Design review of a minibinder against toxin RelE

The target is RelE from Actinomycetes, a member of a toxin family found in bacterial toxin-antitoxin systems. Its binding site combines hydrophobic strand residues with neighboring loops and helices that carry charged side chains.

Target sequence: MTDWKWDYNPSEEYLTAGLPVGVVAEVERIANELAALGRDAETAGSRPEDKPGGLRNFPIFGGRGFIQFLAVPRHECVYICSVVWHG

Starting design, 90 residues: SEEEREVRRELKRLARRVLEIVEEGGSDEEKDRVFRELKALFKRIEADDTIDPELKKFAMHLMQQIVLIDYIPPHPDLVERVRREYEALQ

The predicted pose of the binder on its target:
């Protein structure tokens, strides 16, 4: 059984400081969905180059913000590496 | 402070390992161990106002480098920053 997990990188406090509670809730909802994809998270969202893997973007609330995430199969984990909120 | 000196020593050791991995390669086990140590260190210091903010930033840069190493080319600016910060910890 290969249930992936997700985590903030470097930490939750560092990435979510100052964000509205609703934005954090949406980030975590997306993170759970990405982890549920497992290895397919390597093709979820988008990146500047049309390639699988690597650091990828996923929009929040129709593009009013986005997360950057990295799927790491060796860890069976999706790391949330950045949260950008335009407000 | 004595805690800040300990943090500097640990960051210097971990930075040397990250730079060696970037330049010479490293096993998955070594990469994962360095990552876990950096994450534990960062969590220990991130809310501690007595720790030099530049040390916290350095730890973050190291964590970013080690997590990304297999998945995108090393950022030249990040690698050079890590090298400069490592040399400055003398």
């Amino acid at each position: 059984m290969t249930d992936w997990k997700w985590d903030y990188n470097p930490s939750e406090e560092y990435l979510t400081a100052g964000l509205p509670v609703g934005v954090v809730a949406e980030v975590e909802r997306i993170a759970n969905e990405l982890a549920a994809l497992g290895r397919d998270a390597e093709t979820a969202g988008s990146r500047p180059e049309d390639k699988p893997g690597g650091l990828r973007n996923f929009p929040i609330f129709g593009g009013r913000g986005f997360i950057q995430f990295l799927a790491v199969p060796r860890h069976e984990c999706v790391y949330i590496c950045s949260v950008v909120w335009h407000g | 402070s004595e805690e800040e000196r300990e943090v500097r020593r640990e960051l210097k050791r971990l930075a040397r390992r990250v730079l060696e991995i970037v330049e010479e390669g490293g096993s998955d086990e070594e990469k994962d161990r360095v990552f876990r140590e950096l994450k534990a260190l960062f969590k220990r210091i991130e809310a501690d106002d007595t720790i030099d903010p530049e040390l916290k930033k350095f730890a973050m840069h190291l964590m970013q480098q080690i997590v990304l190493i297999d998945y995108i080319p090393p950022h030249p600016d990040l690698v050079e920053r890590v090298r400069r910060e490592y040399e400055a910890l003398q």

All structures and outcomes here are computed predictions, and none has been checked by experiment.

At the start, the binder's Phe42, Met60 and Met63 gather around target Pro10, while its Asp28, Asp32 and Asp70 form salt bridges with target Arg74. Each candidate modifies the template, meaning the best design so far, and its substitutions carry forward only if it replaces that template.

The first candidate changes lysine 39 to tryptophan and methionine 60 to valine, and predicted binding falls steeply. In the template, Lys39 on helix 2 pairs with target Asp7 and hydrogen bonds to the nearby backbone, while Met60 on helix 3 rests against target Pro10 and Tyr14. Tryptophan cannot form that salt bridge and valine has less reach, but without a reliable pose the cause is uncertain.

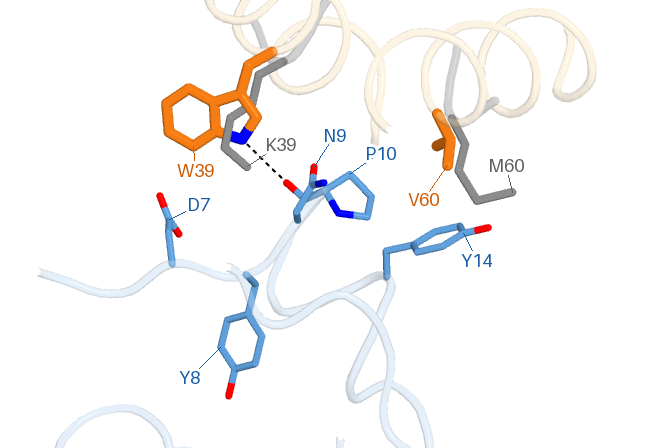
Lysine 39 to tryptophan and methionine 60 to valine, with old side chains gray, new ones orange, and target residues including Asp7, Pro10 and Tyr14 blue. Here and below, any dashes link polar atoms that lie close in one sampled model; the description keeps to bonds found in a majority of the models.

With phenylalanine 35 to isoleucine and isoleucine 72 to histidine, the modelled grip loosens. The template's Phe35 lies against target His75 and Tyr79, whereas Ile72 only grazes target Leu55. Losing the aromatic packing is a plausible cost, though this candidate cannot be placed with confidence.

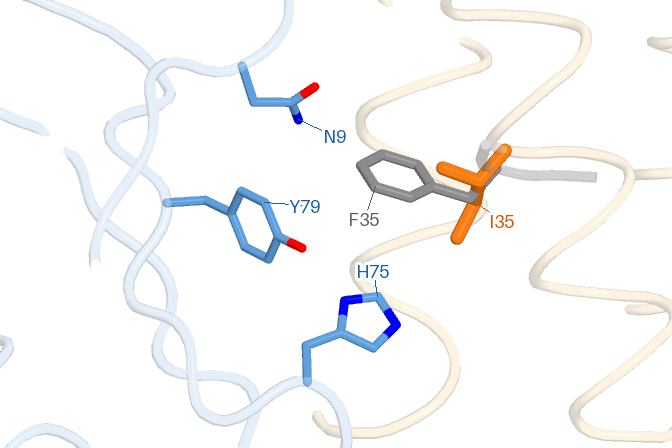
Phenylalanine 35 to isoleucine, beside target Asn9, His75 and Tyr79.

If lysine 43 goes to asparagine and alanine 47 to tyrosine, the template is expected to remain the better binder. Its Lys43 only brushes target Ser11, and Ala47, in a loop, has no lasting contact. No dependable pose emerges, and these sparse contacts do not explain the loss.

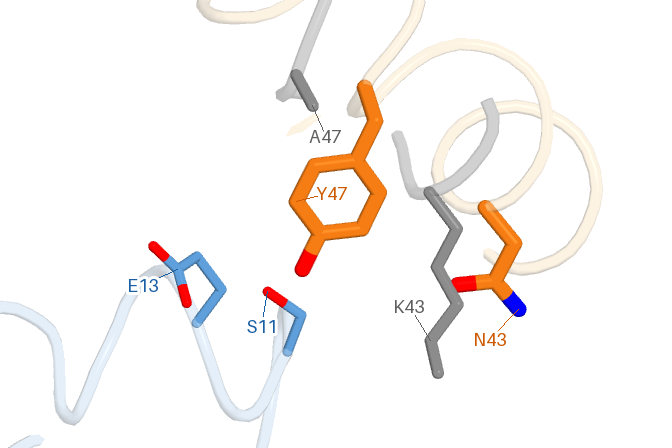
Lysine 43 to asparagine and alanine 47 to tyrosine, near target Ser11 and Glu13.

For phenylalanine 42 to leucine with methionine 60 to tyrosine, the predicted binding outlook is strongly positive. Leu42 keeps contact with target Pro10 but leaves Ser11, and Tyr60 covers target Pro10 and Tyr14 as methionine does. Binder Glu46 and Gln64 gain packing against target Glu13 and Pro10 respectively, and the binder's Met63 backbone hydrogen bonds to target Asn9. The pair may let both helices settle more closely, and this candidate becomes the template.

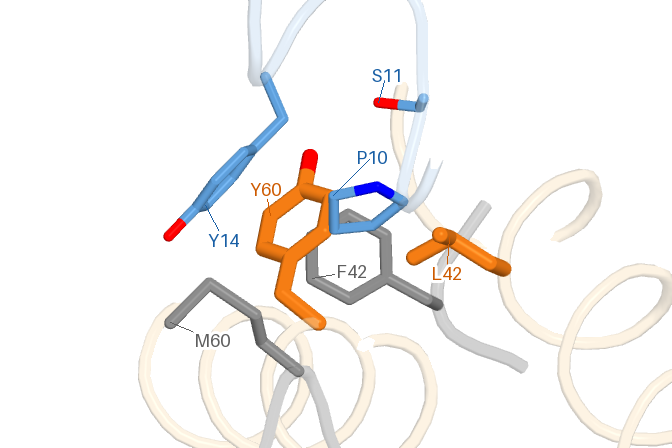
Phenylalanine 42 to leucine and methionine 60 to tyrosine, around target Pro10, Ser11 and Tyr14.

Changing aspartate 32 to leucine and tyrosine 60 to lysine sends predicted binding sharply downward. Leucine cannot reproduce Asp32's salt bridge to target Arg74 or its hydrogen bond to target His75, and lysine brings a charge to a position facing target Pro10 and Tyr14. Either could hurt, but there is no trustworthy pose to consult.

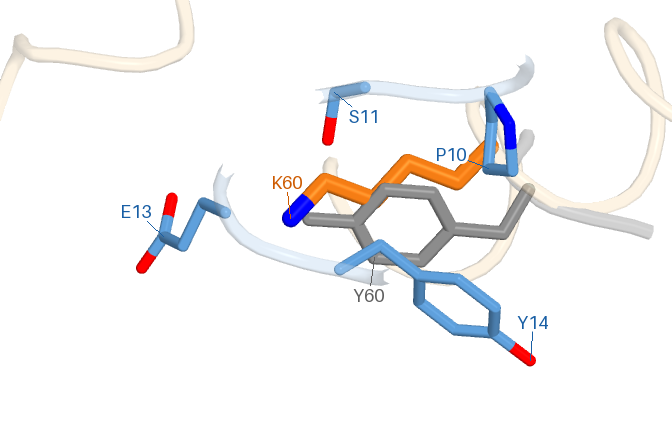
Tyrosine 60 to lysine, near target Pro10, Glu13 and Tyr14.

With tyrosine 60 to glycine alone, the computed grip stays about the same. Glycine keeps only faint contact with target Pro10 and Tyr14, while binder Lys56 gains a salt bridge to target Glu13 that may compensate. The ring therefore looks dispensable, although the template retains Tyr60.

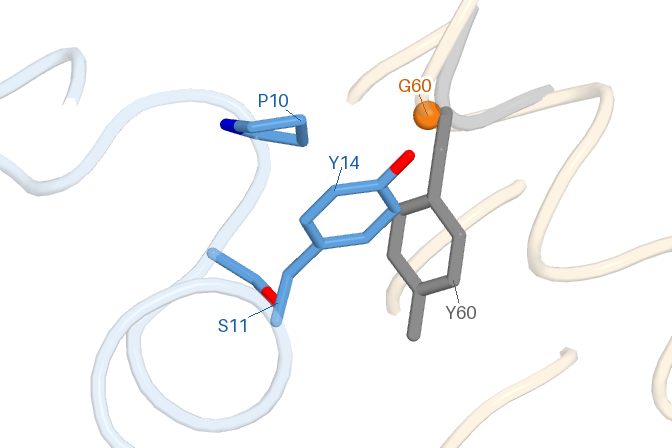
Tyrosine 60 to glycine, beside target Pro10, Ser11 and Tyr14.

Should leucine 42 change to tryptophan and valine 67 to glutamine, the template is predicted to bind far better than the result. Trp42 reaches beyond target Pro10 to Tyr14 and Ser11, and Gln67 trades packing on target Asn9 for a hydrogen bond while staying against Tyr79. However, the contacts recently gained by binder Glu46, Met63 and Gln64 disappear. The new local contacts seem to come at the expense of the wider fit.

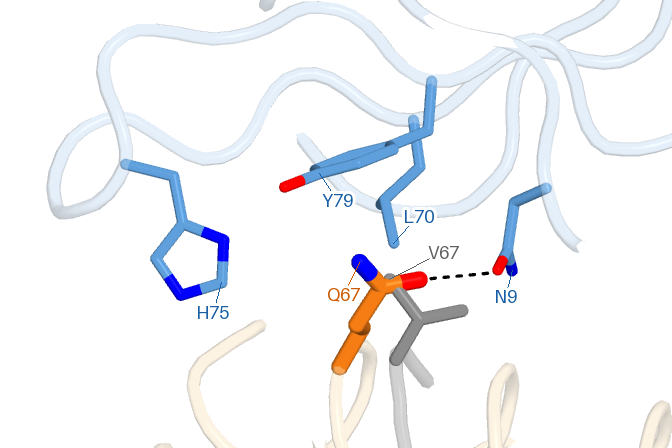
Valine 67 to glutamine, among target Asn9, Leu70 and Tyr79.

Proline 74 to glutamate has a positive computed outlook for binding. This binder loop position goes from no stable contact to a light touch on target Gly53. Elsewhere, binder Lys39 gains hydrogen bonds to the backbone of target Tyr8 and Pro10, and binder Leu68 meets target Leu70, though binder Tyr71 leaves target Val72. Removing proline's backbone constraint may let the loop adjust. Glu74 joins the template.

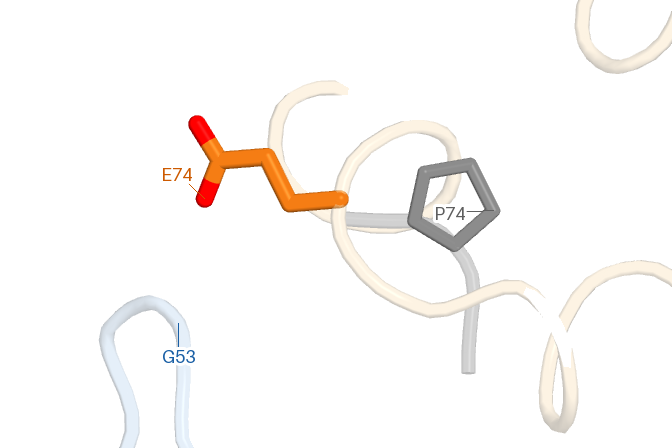
Proline 74 to glutamate near target Gly53, with the old binder laid onto the new pose.

Aspartate 32 to leucine, paired with leucine 68 to lysine, moves predicted binding downward. Leu32 lies against target His75 but loses the hydrogen bond to it and the salt bridge to Arg74, which now has binder Lys31's like charge nearby. Lys68 keeps target Leu55 and loses Leu70. Each substitution appears mismatched, one removing a useful charge and the other adding a charge beside leucines.

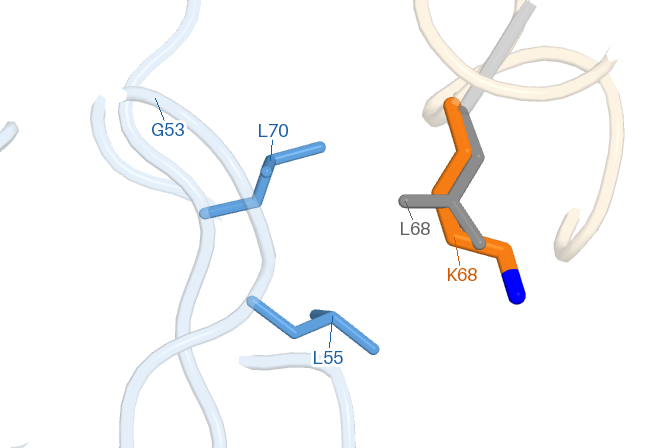
Leucine 68 to lysine, by target Gly53, Leu55 and Leu70.

With aspartate 32 to serine and isoleucine 69 to aspartate, the modelled grip loosens greatly. Ser32 holds target Arg74 by only a hydrogen bond. Asp69 forms a salt bridge to that arginine, which isoleucine merely skims, but binder Asp70 loses its own, and binder Lys39 loses its bonds to the target backbone. The placement of acids around the arginine seems to matter.

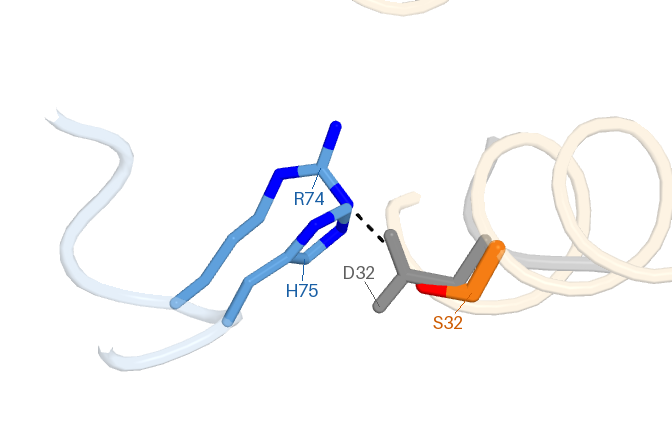
Aspartate 32 to serine, beside target Arg74 and His75.

If isoleucine 69 goes to aspartate and aspartate 70 to glutamate, the template keeps its lead in predicted binding. Neither new side chain engages the target steadily, so Asp70's salt bridge to target Arg74 goes unreplaced. Binder Lys39 and Leu68 also lose contacts. Extra negative charge apparently cannot make up for altered geometry.

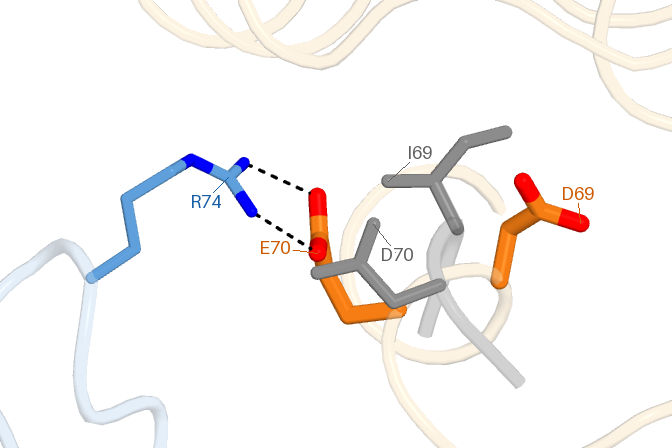
Isoleucine 69 to aspartate and aspartate 70 to glutamate, near target Arg74.

For glutamine 65 to valine with tyrosine 71 to histidine, the expected effect on binding is favorable. Position 65 has no steady target contact before or after. His71 keeps only target Gly54 of tyrosine's partners, giving up Gly53 and Leu70. Binder Glu74 gains a salt bridge to target Arg47, which may outweigh that loss and others at binder Lys39 and His75. Neither substitution can be credited alone, and both enter the template.

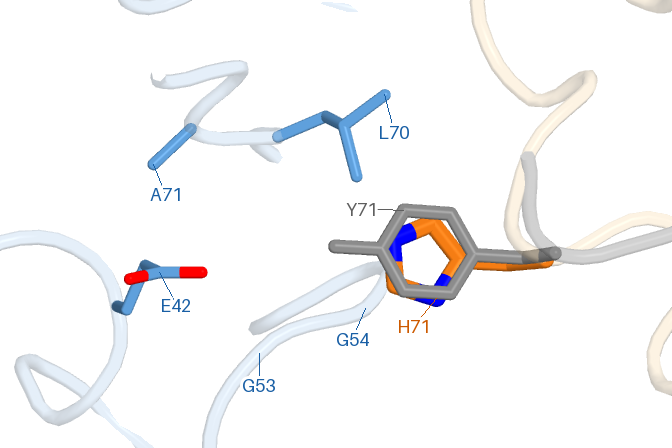
Tyrosine 71 to histidine, near target Gly53, Gly54 and Leu70.

Changing methionine 63 to tyrosine and glutamine 64 to glutamate lowers predicted binding by a wide margin. Tyr63 still engages target Asn9 and Pro10, but Glu64 loses glutamine's packing on target Pro10 and hydrogen bond to Tyr14. Binder Val67 also leaves target Leu70 and Tyr79, suggesting that helix 3 sits less well.

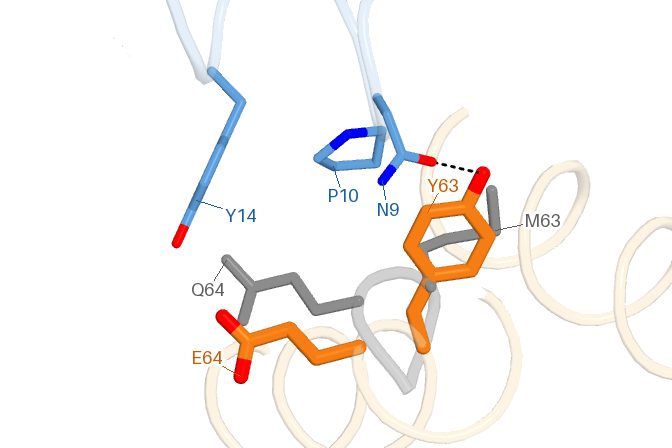
Methionine 63 to tyrosine and glutamine 64 to glutamate, around target Asn9, Pro10 and Tyr14.

With phenylalanine 35 to leucine and aspartate 70 to leucine, the computed hold is much weaker. Leu35 scarcely reaches target His75 and Tyr79, the ring's packing partners. Binder Leu70 exchanges the salt bridge to target Arg74 for contact with Val72 and His75, while binder Val67 and Leu68 both leave the target's Leu70. The new packing looks like poor compensation.

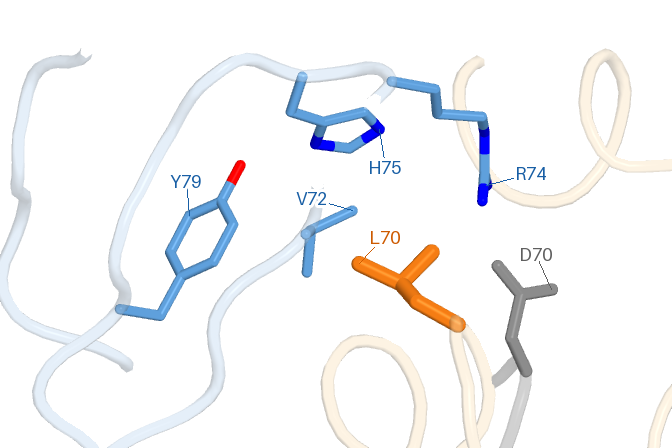
Aspartate 70 to leucine, among target Val72, Arg74 and His75.

If methionine 63 alone changes to asparagine, the template is expected to bind better. Asn63 still touches target Pro10 and hydrogen bonds to Asn9, but binder Leu42 and Gln64 come off that proline, and the salt bridge to target Arg47 goes. Methionine's flexible, nonpolar chain may support the packing of its neighbors.

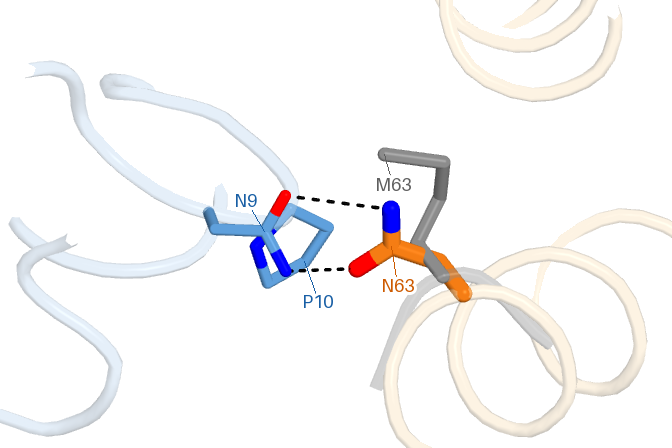
Methionine 63 to asparagine, beside target Asn9 and Pro10.

For glutamate 46 to asparagine with leucine 68 to phenylalanine, the predicted binding outlook is strongly negative. Asn46 loses the hydrogen bond to target Ser11 and most contact with Glu13. Phe68 adds target Cys81 to leucine's partners, Leu55 and Leu70, but binder Met63, Val67 and Glu74 each lose an interaction, perhaps because the ring shifts the fit.

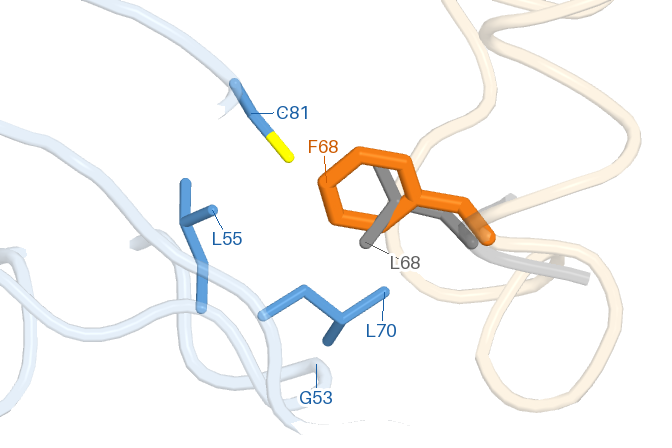
Leucine 68 to phenylalanine, by target Leu55, Leu70 and Cys81.

Glutamate 46 to asparagine on its own takes predicted binding downward. It removes a like charge near target Glu13, but the shorter side chain hardly reaches that residue or Ser11, and the bridge to target Arg47 is lost. Glutamate's contacts seem worth the repulsion. The milder decline also implies that Phe68 adds to the previous candidate's loss.

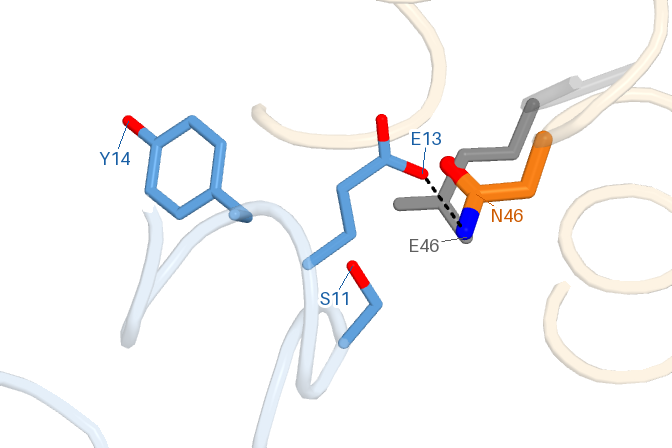
Glutamate 46 to asparagine, near target Ser11, Glu13 and Tyr14.

With leucine 68 to tyrosine, the modelled grip slackens. Tyr68 retains target Leu55 and Leu70 and adds Cys81, so the contacts alone do not explain the result. Taken with phenylalanine, it suggests that an aromatic ring fits this patch less well than leucine.

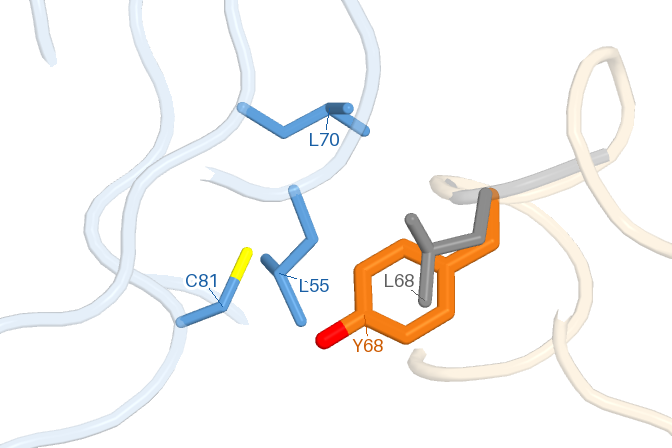
Leucine 68 to tyrosine, by target Leu55, Leu70 and Cys81.

The best design overall carries phenylalanine 42 to leucine, methionine 60 to tyrosine, glutamine 65 to valine, tyrosine 71 to histidine and proline 74 to glutamate. It is predicted to bind far better than the starting design, with a confidently modelled interface.

Final design: SEEEREVRRELKRLARRVLEIVEEGGSDEEKDRVFRELKALLKRIEADDTIDPELKKFAYHLMQVIVLIDHIPEHPDLVERVRREYEALQ

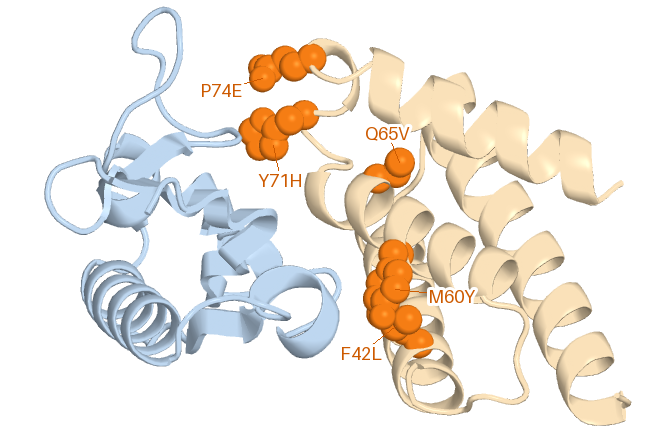
The final complex, with the target pale blue, the binder pale orange and side chains that differ from the start as orange spheres.

Around target Pro10, the predictions favor moderately sized side chains, namely binder Leu42, Met63 and Gln64, while position 60 accepts tyrosine or glycine. They favor an aromatic binder Phe35 against target His75 and Tyr79, and aliphatic Val67 and Leu68 over target Leu70. The preferred polar pairings place binder Asp28, Asp32 and Asp70 around target Arg74, binder Lys39 at target Asp7, and binder Glu46 at target Ser11. In the binder's loop, they favor Glu74, which reaches target Arg47 in the design carrying Val65 and His71.

The clearest things to avoid are asparagine at binder position 46 or 63 and an aromatic ring at 68. Paired substitutions also argue, less directly, against removing or relocating the acids at 32 and 70, losing the ring at 35, or adding bulk at 42 or 63. On this target, a new contact is seldom predicted to help when its neighbors lose their packing.